Designing a Minibinder for an HdeA/HdeB Family Protein

The target is an HdeA/HdeB family protein from unclassified Hyphomicrobiales.

Target sequence: MRPAMLIATIGALSFAPISATRAADCDTLLHLHGYLTVATVRCGFTEAPNIIDAASTCRSQVGKAWATKTATDGIRFAQGEMVAKGGISPWCSFVRGQYPSLVSGKAR

Starting binder sequence: QQQQPSPAGQATPAEIEEMMKKPKKRVKKEKLGKDQKKAEKKYGKEFKKLVKIAEAMWDNPEEAAKLLQ

Modelled complex:
């Protein structure tokens, strides 16, 4: 039995850093979740599950009200970007091309 | 030679961080504010539903899937 690779302790004691999430700020992850929710609804994409999980972890840490506000900002940003790109269809193509790892599925 | 196969639609933290920097380069915040106001008039009926869906994905994934239909 190997104890094994006991790890590369990635934050062995950091149970969920409050000031810094591992690679991205909680504000960034929550904003991104809101943005990708628009892509899910308007483009028919599926948001990457690990983004949903990361945003949910951030929500537990920063509180529901802040998480909802920040995700709402992401939704507004996506809708504004949709106008800037000339509508839903060109925006969906843009999202697919720019963020292929963050969404899956085909645009409708 | 060997790469770690990732499931489709799974992102790394590094990809997330890089991606969020790009919106600042693609669209200036001032122009985006004007476009956001236009978007509110054009897409605003669904805004509350979008917020509800985003929240449901955290709390009740089955409800979120239903709302997405």

Every structure and binding outcome below is computed by a model, not measured, and none should be taken as an experimental result.

Round 1. Next to the starting design, which is the first parent sequence, the variant with Q to K at position 10, Q to D at position 36 and E to P at position 46 is predicted to bind the target much worse. In the parent, Q10 sits in a loop and shares a backbone-to-backbone hydrogen bond with the target's S101. Q36 and E46 lie on helix 2, where Q36 makes only light contact and E46 forms a salt bridge with the target's R42. The variant has no reliably modelled placement, so its new contacts cannot be read. Proline cannot form that salt bridge and tends to disrupt helices, which may contribute, but the three substitutions are not separated. The parent stays.

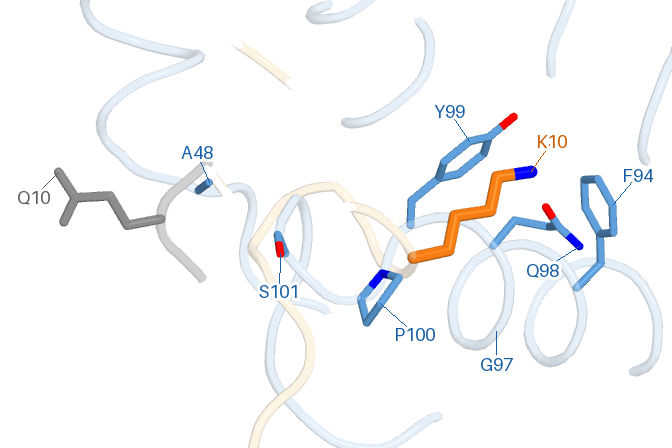
Q10K in close-up, with the old side chain gray, the new one orange and target residues including Y99, P100 and S101 blue. These views use one predicted model apiece and draw its polar contacts as dashes; a bond that most other predictions lack is treated as absent in the text.

Round 2. Introduced together into the binder, E to Q at position 15, L to E at position 50 and A to D at position 54 give a predicted affinity that is severely compromised. In the parent, E15 on helix 1 hydrogen-bonds to the target's S101. On helix 2, L50 lies against the target's V38, V41 and I75, while A54 uses its backbone to hydrogen-bond to H33 and touches T37. Again the model finds no dependable pose. A likely contributor is the negative charge that E50 would bring to a largely aliphatic patch, though the set was tested only as a whole. The parent is unchanged.

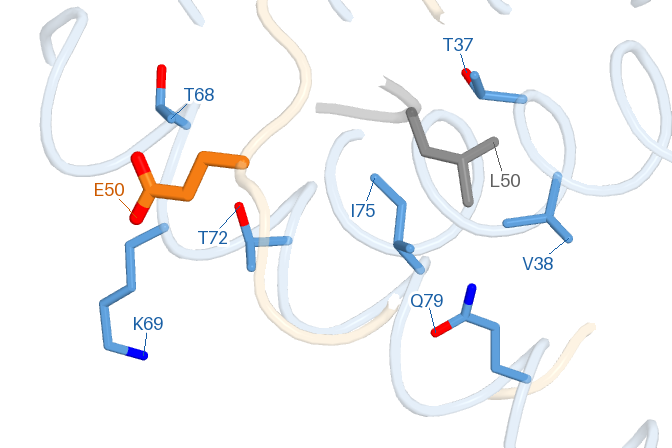
L50E in close-up, with target residues including V38, T72 and I75.

Round 3. K to Q at position 22, applied to this binder, is predicted to yield a binder equivalent to the parent sequence. This helix 1 residue only grazes the target's Y99, and glutamine does the same. The exchange removes a positive charge but keeps a polar side chain, and with so little contact at stake, a small effect is plausible. K22 is kept.

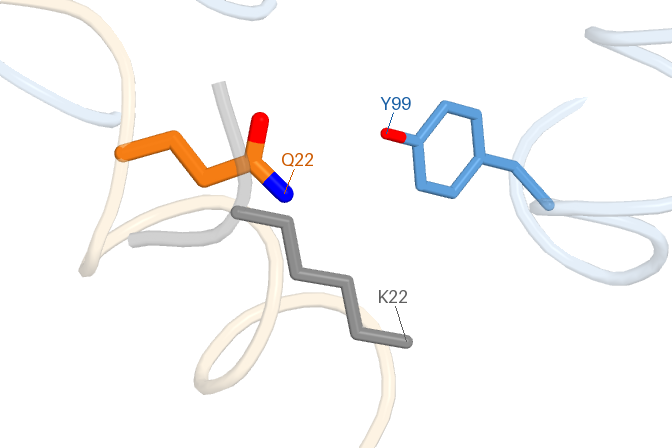
K22Q in close-up, with the target's Y99.

Round 4. If L to S at position 50, I to V at position 53 and L to A at position 68 are introduced, the predicted verdict for binding is improvement. S50 keeps only I75 of the aliphatic patch that L50 covered. V53, also on helix 2, keeps T37 and adds V41, while A68 on helix 3 keeps V41 but loses T40. The pose shifts: F47 gains a backbone hydrogen bond to the target's Q79 and K49 reaches V41, but A11 loses its backbone hydrogen bond to N50. I16 and Y43 also lose contacts, with I51 and I88. This mixed ledger does not explain the gain, and no single substitution can claim it. All three are carried forward, making a new parent sequence.

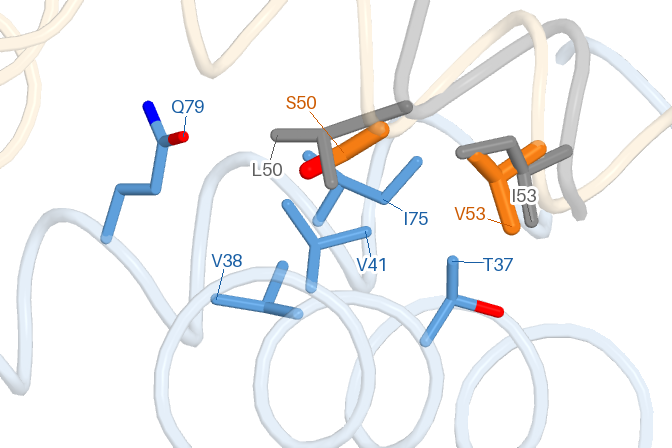
L50S and I53V in close-up, with target residues T37, V38, V41, I75 and Q79.

Round 5. For the variant with F to N at position 47, A to Q at position 54 and E to T at position 55, the predicted change in affinity is a large loss. All three sit on helix 2. F47 had rested against the target's T72, I75, R76 and Q79; N47 makes only faint contact with the last three and loses the backbone hydrogen bond to Q79. Q54 gives up the backbone hydrogen bond to H33, though it still touches T37 and adds A71. T55 loses both the hydrogen bond and the packing that E55 had with T68. Replacing a large aromatic with a small polar side chain probably hurts, but the blame may be shared. The parent stays.

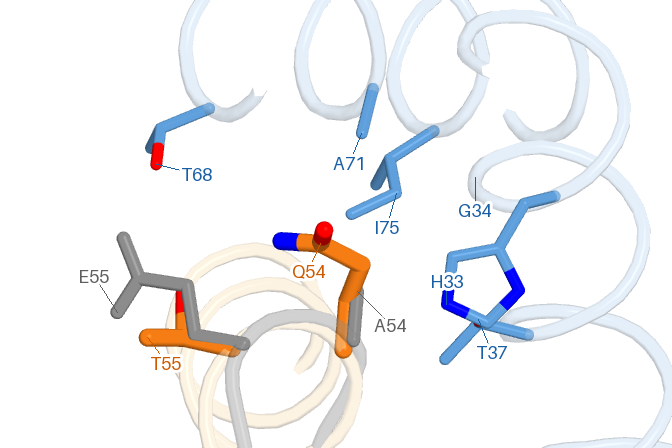
A54Q and E55T in close-up, with target residues including H33, T37, T68 and A71.

Round 6. Next to the parent sequence, the variant with E to D at position 15, L to A at position 32 and F to W at position 47 is predicted to bind the target worse. D15 hydrogen-bonds to the target's S101, where E15 had used N50. A32, in the loop between the helices, loses L32's contacts with F77 and G80. W47 holds on to T72 and the backbone hydrogen bond to Q79, but no longer packs against I75 or R76. Alanine is probably too small to replace leucine's contacts at position 32, although W47 may also contribute. None of the three is adopted.

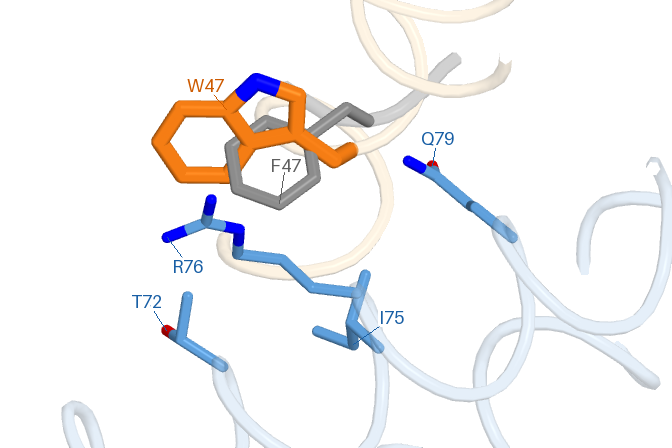
F47W in close-up, with target residues T72, I75, R76 and Q79.

Round 7. Introduced alone into the binder, F to K at position 47 gives a predicted affinity that is severely compromised. In the parent, F47 nestles against the target's T72, I75, R76 and Q79. With lysine there, the model no longer places the binder with confidence. This substitution stands alone, so the predicted loss belongs to it. Lysine lacks the aromatic ring and brings a positive charge close to the target's R76, a plausible reason for the damage. F47 is retained.

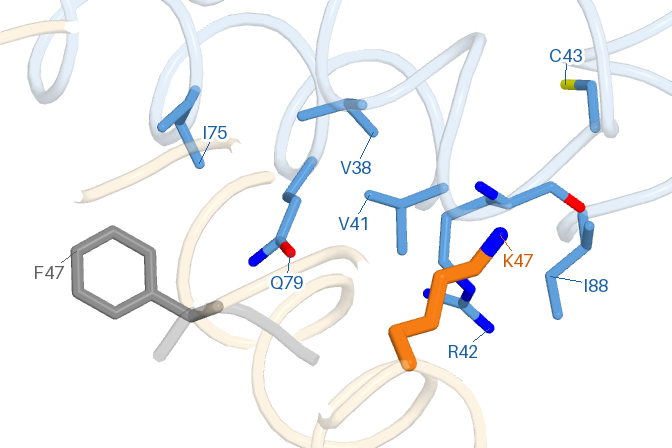
F47K in close-up, with target residues including V41, R42, I75 and Q79.

Round 8. S to P at position 6, K to Q at position 29 and S to R at position 50, applied together, are predicted to yield a far looser binder of the target. In the parent, neither S6 in the leading loop nor K29 on helix 1 has a lasting contact with the target, while S50 touches I75. The variant has no trustworthy pose. Arginine's bulk and charge may suit the aliphatic surroundings of position 50 poorly, but the combination leaves that unproven. The parent is unchanged.

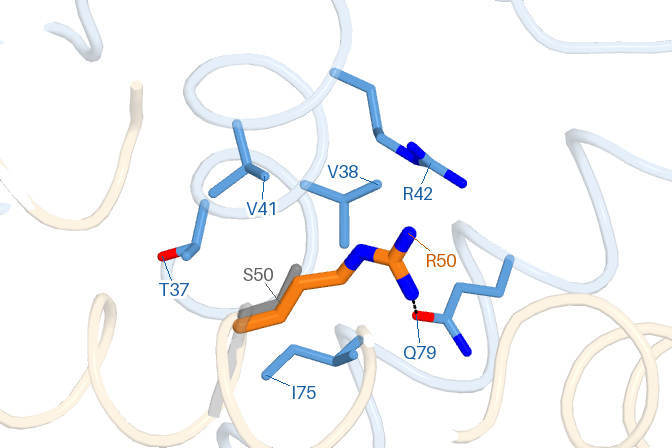
S50R in close-up, with target residues including V38, V41, R42 and I75.

Round 9. If P to H at position 23, R to Q at position 26 and E to D at position 46 are introduced, the predicted verdict for binding is improvement. In the parent, P23 and R26 on helix 1 have no steady contact with the target. H23 now hydrogen-bonds to H31 and Y99 and also packs against L32, Y35 and F77. Q26 hydrogen-bonds to Y35, E81, Q98 and Y99, with further contact to F77 and F94. D46 keeps E46's contact with R42 and adds a salt bridge. Side chains that combine polarity with packing seem well matched to this mixed polar and aromatic surface, though the three effects are not isolated. All three are carried forward into a new parent sequence.

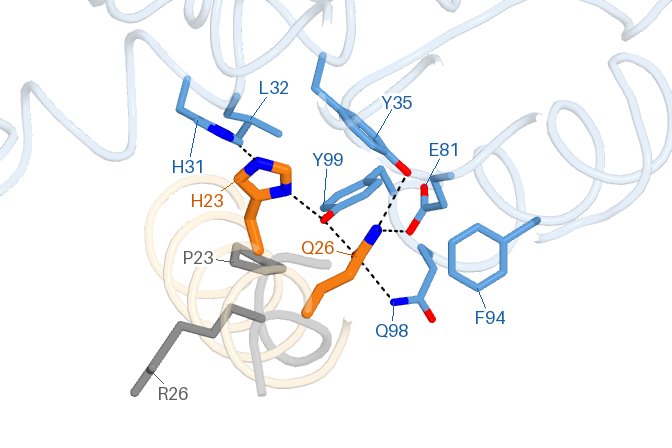
P23H and R26Q in close-up, with target residues including H31, Y35, E81, Q98 and Y99.

Round 10. For the variant with A to S at position 54, the predicted affinity is at parity with the parent. S54 preserves both the backbone hydrogen bond to the target's H33 and the contact with T37. Nearby, Y43 gains contact with R42 while W58 loses A71. Serine is only slightly larger than alanine, which probably explains why the site accepts it. A54 is kept.

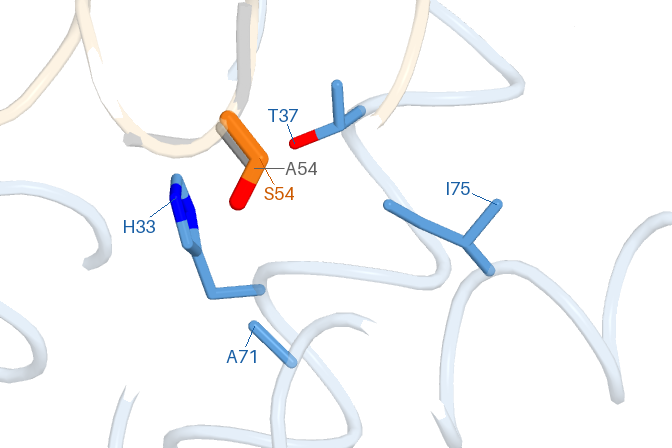
A54S in close-up, with target residues H33, T37, A71 and I75.

Round 11. Next to the parent sequence, the variant with S to L at position 50 is predicted to bind the target equally well. L50 spreads over V38, V41, I75 and Q79, where S50 touches only I75. Elsewhere, V51 gains T72, while I16 loses N50 and K49 loses V41. These losses may offset leucine's added nonpolar contact. In this background, at least, serine and leucine appear interchangeable. S50 remains.

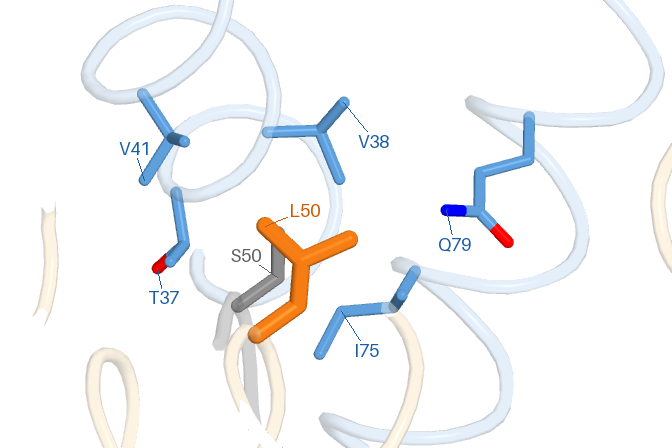
S50L in close-up, with target residues T37, V38, V41, I75 and Q79.

Round 12. Introduced together into the binder, I to V at position 16, L to V at position 32 and Y to D at position 43 give a predicted affinity that is compromised. V16 keeps the target's I51 but loses N50; V32 keeps F77 and G80 but loses E81. D43 forms a salt bridge with R42, yet gives up Y43's contacts with Q79, M82, V83 and I88. That new charge pair probably does not repay the lost nonpolar packing, although the two valines may also matter. The parent stays.

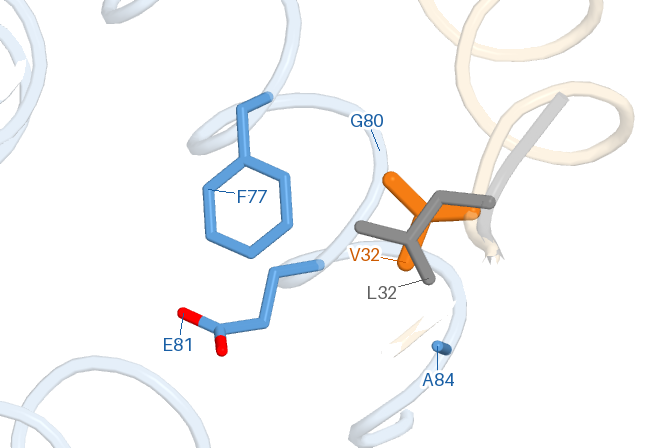
L32V in close-up, with target residues F77, G80, E81 and A84.

Round 13. A to S at position 39, D to N at position 46 and F to W at position 47, applied together, are predicted to yield a looser binder of the target. S39 still touches the target's Q79. N46 only brushes R42 and Q79, and the salt bridge is gone. W47 retains T72 and R76 but loses I75. Farther away, Q26 loses its packing on F77 and Y99. Neutral asparagine cannot replace aspartate's charge pairing, a probable but not isolated cost. All three are dropped.

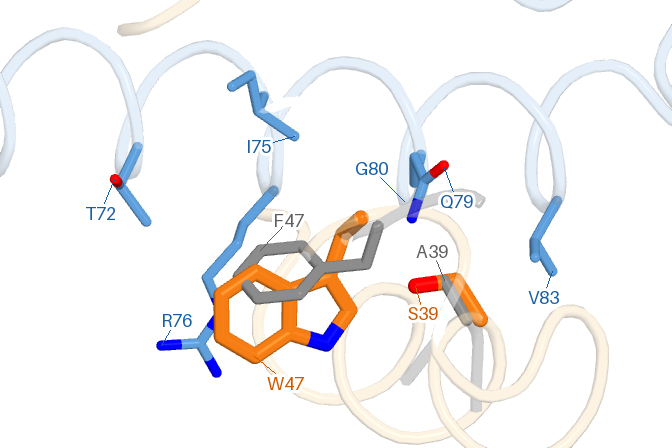
A39S and F47W in close-up, with target residues including T72, I75, R76 and Q79.

Round 14. If Y to M at position 43, E to R at position 55 and A to G at position 68 are introduced, the predicted verdict for binding is impairment. M43 keeps Q79 but loses the target's M82, V83 and I88. R55 still lies against T68 without E55's hydrogen bond, and G68 loses A68's faint contact with T40 and V41. Methionine is nonpolar but lacks tyrosine's aromatic ring, which may be why it covers less here. The individual costs remain unknown, and the parent is unchanged.

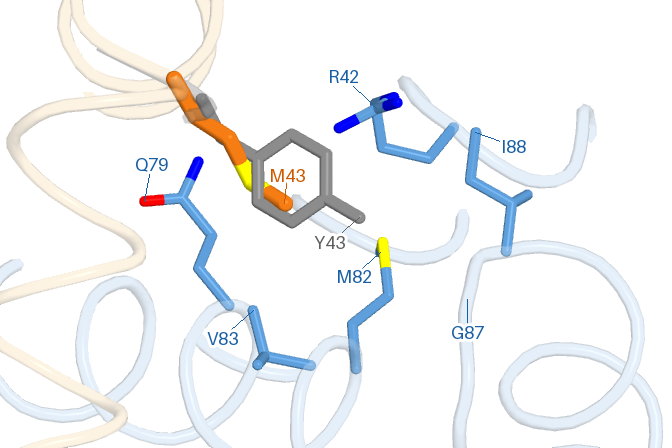
Y43M in close-up, with target residues including Q79, M82, V83 and I88.

Round 15. For the variant with H to Y at position 23, Q to V at position 36 and V to I at position 53, the predicted change in affinity is a loss. Y23 keeps H23's packing and its hydrogen bond to the target's H31, but loses the one to Y99. V36 still touches R76, while I53 keeps T37 and loses V41. Q26 also loses its hydrogen bonds to Y35 and E81. The thinner polar network on helix 1 is a reasonable suspect, but the substitutions are not separated. The parent stays.

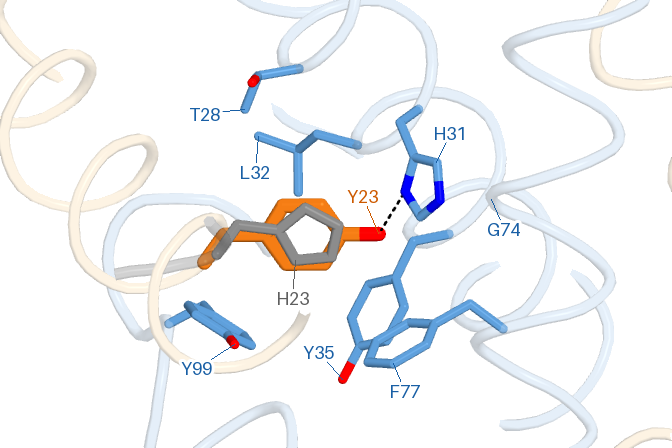
H23Y in close-up, with target residues including H31, L32, Y35, F77 and Y99.

Round 16. Next to the parent sequence, the variant with Q to I at position 36 is predicted to bind the target better. Glutamine and isoleucine both pack against R76, so the direct contact hardly accounts for the gain. Elsewhere, Y43 adds contact with R42 and F47 regains its backbone hydrogen bond to Q79. Isoleucine's greater nonpolar character may help, but the contacts do not settle the matter. As the only substitution, it earns the predicted gain and is carried forward.

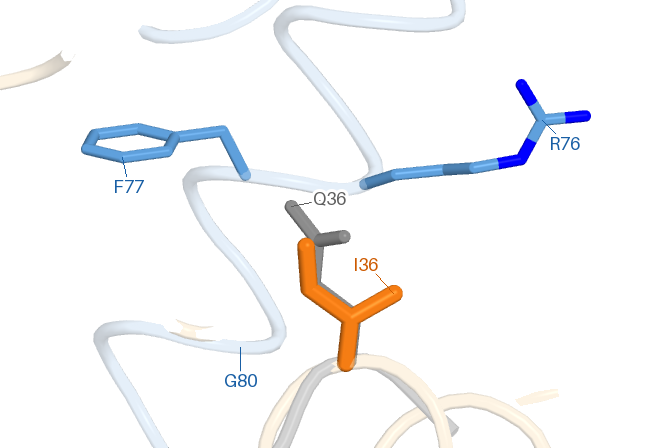
Q36I in close-up, with target residues R76, F77 and G80.

The overall best is the sequence from round 16, predicted to bind far better than the starting design. It carries H23, Q26, I36, D46, S50, V53 and A68.

Final binder sequence: QQQQPSPAGQATPAEIEEMMKKHKKQVKKEKLGKDIKKAEKKYGKDFKKSVKVAEAMWDNPEEAAKLAQ

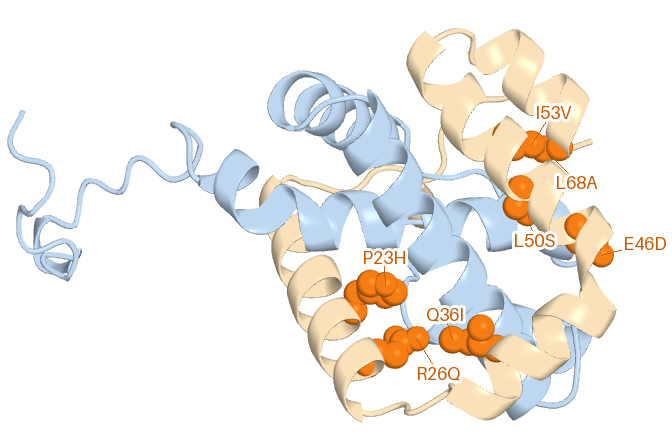
The whole final complex, with the target pale blue, the binder pale orange and the side chains changed from the start shown as orange spheres.

What this target wants from a binder

The predictions favor a large aromatic at binder position 47, against the target's T72, I75 and R76. Phenylalanine is the best choice tried: lysine alone is very damaging, and asparagine and tryptophan appear only in losing combinations. Tyrosine at 43 also looks valuable beside Q79, M82 and V83, since aspartate and methionine both accompany losses.

On helix 1, H23 and Q26 offer hydrogen bonding and packing to a surface that includes H31, Y35, F77 and Y99. They arrived together with D46, so their separate worth is unknown. At 46, an acidic residue suits the target's R42; proline and asparagine appear only in weaker sets.

Position 36 favors isoleucine over glutamine. Position 50 accepts serine or leucine, while glutamate and arginine occur only in strongly losing sets, so charge there is best avoided. Position 54 suits a small residue, alanine or serine, that preserves the backbone hydrogen bond to H33. E55 is worth keeping for its contact with T68, and leucine at 32 for its contact with F77, though their replacements were never tested alone.

W58, packed among target residues including L30, H33 and A67, and D59, paired with the target's R59, also look important in the model. Neither was varied, so their contributions remain untested.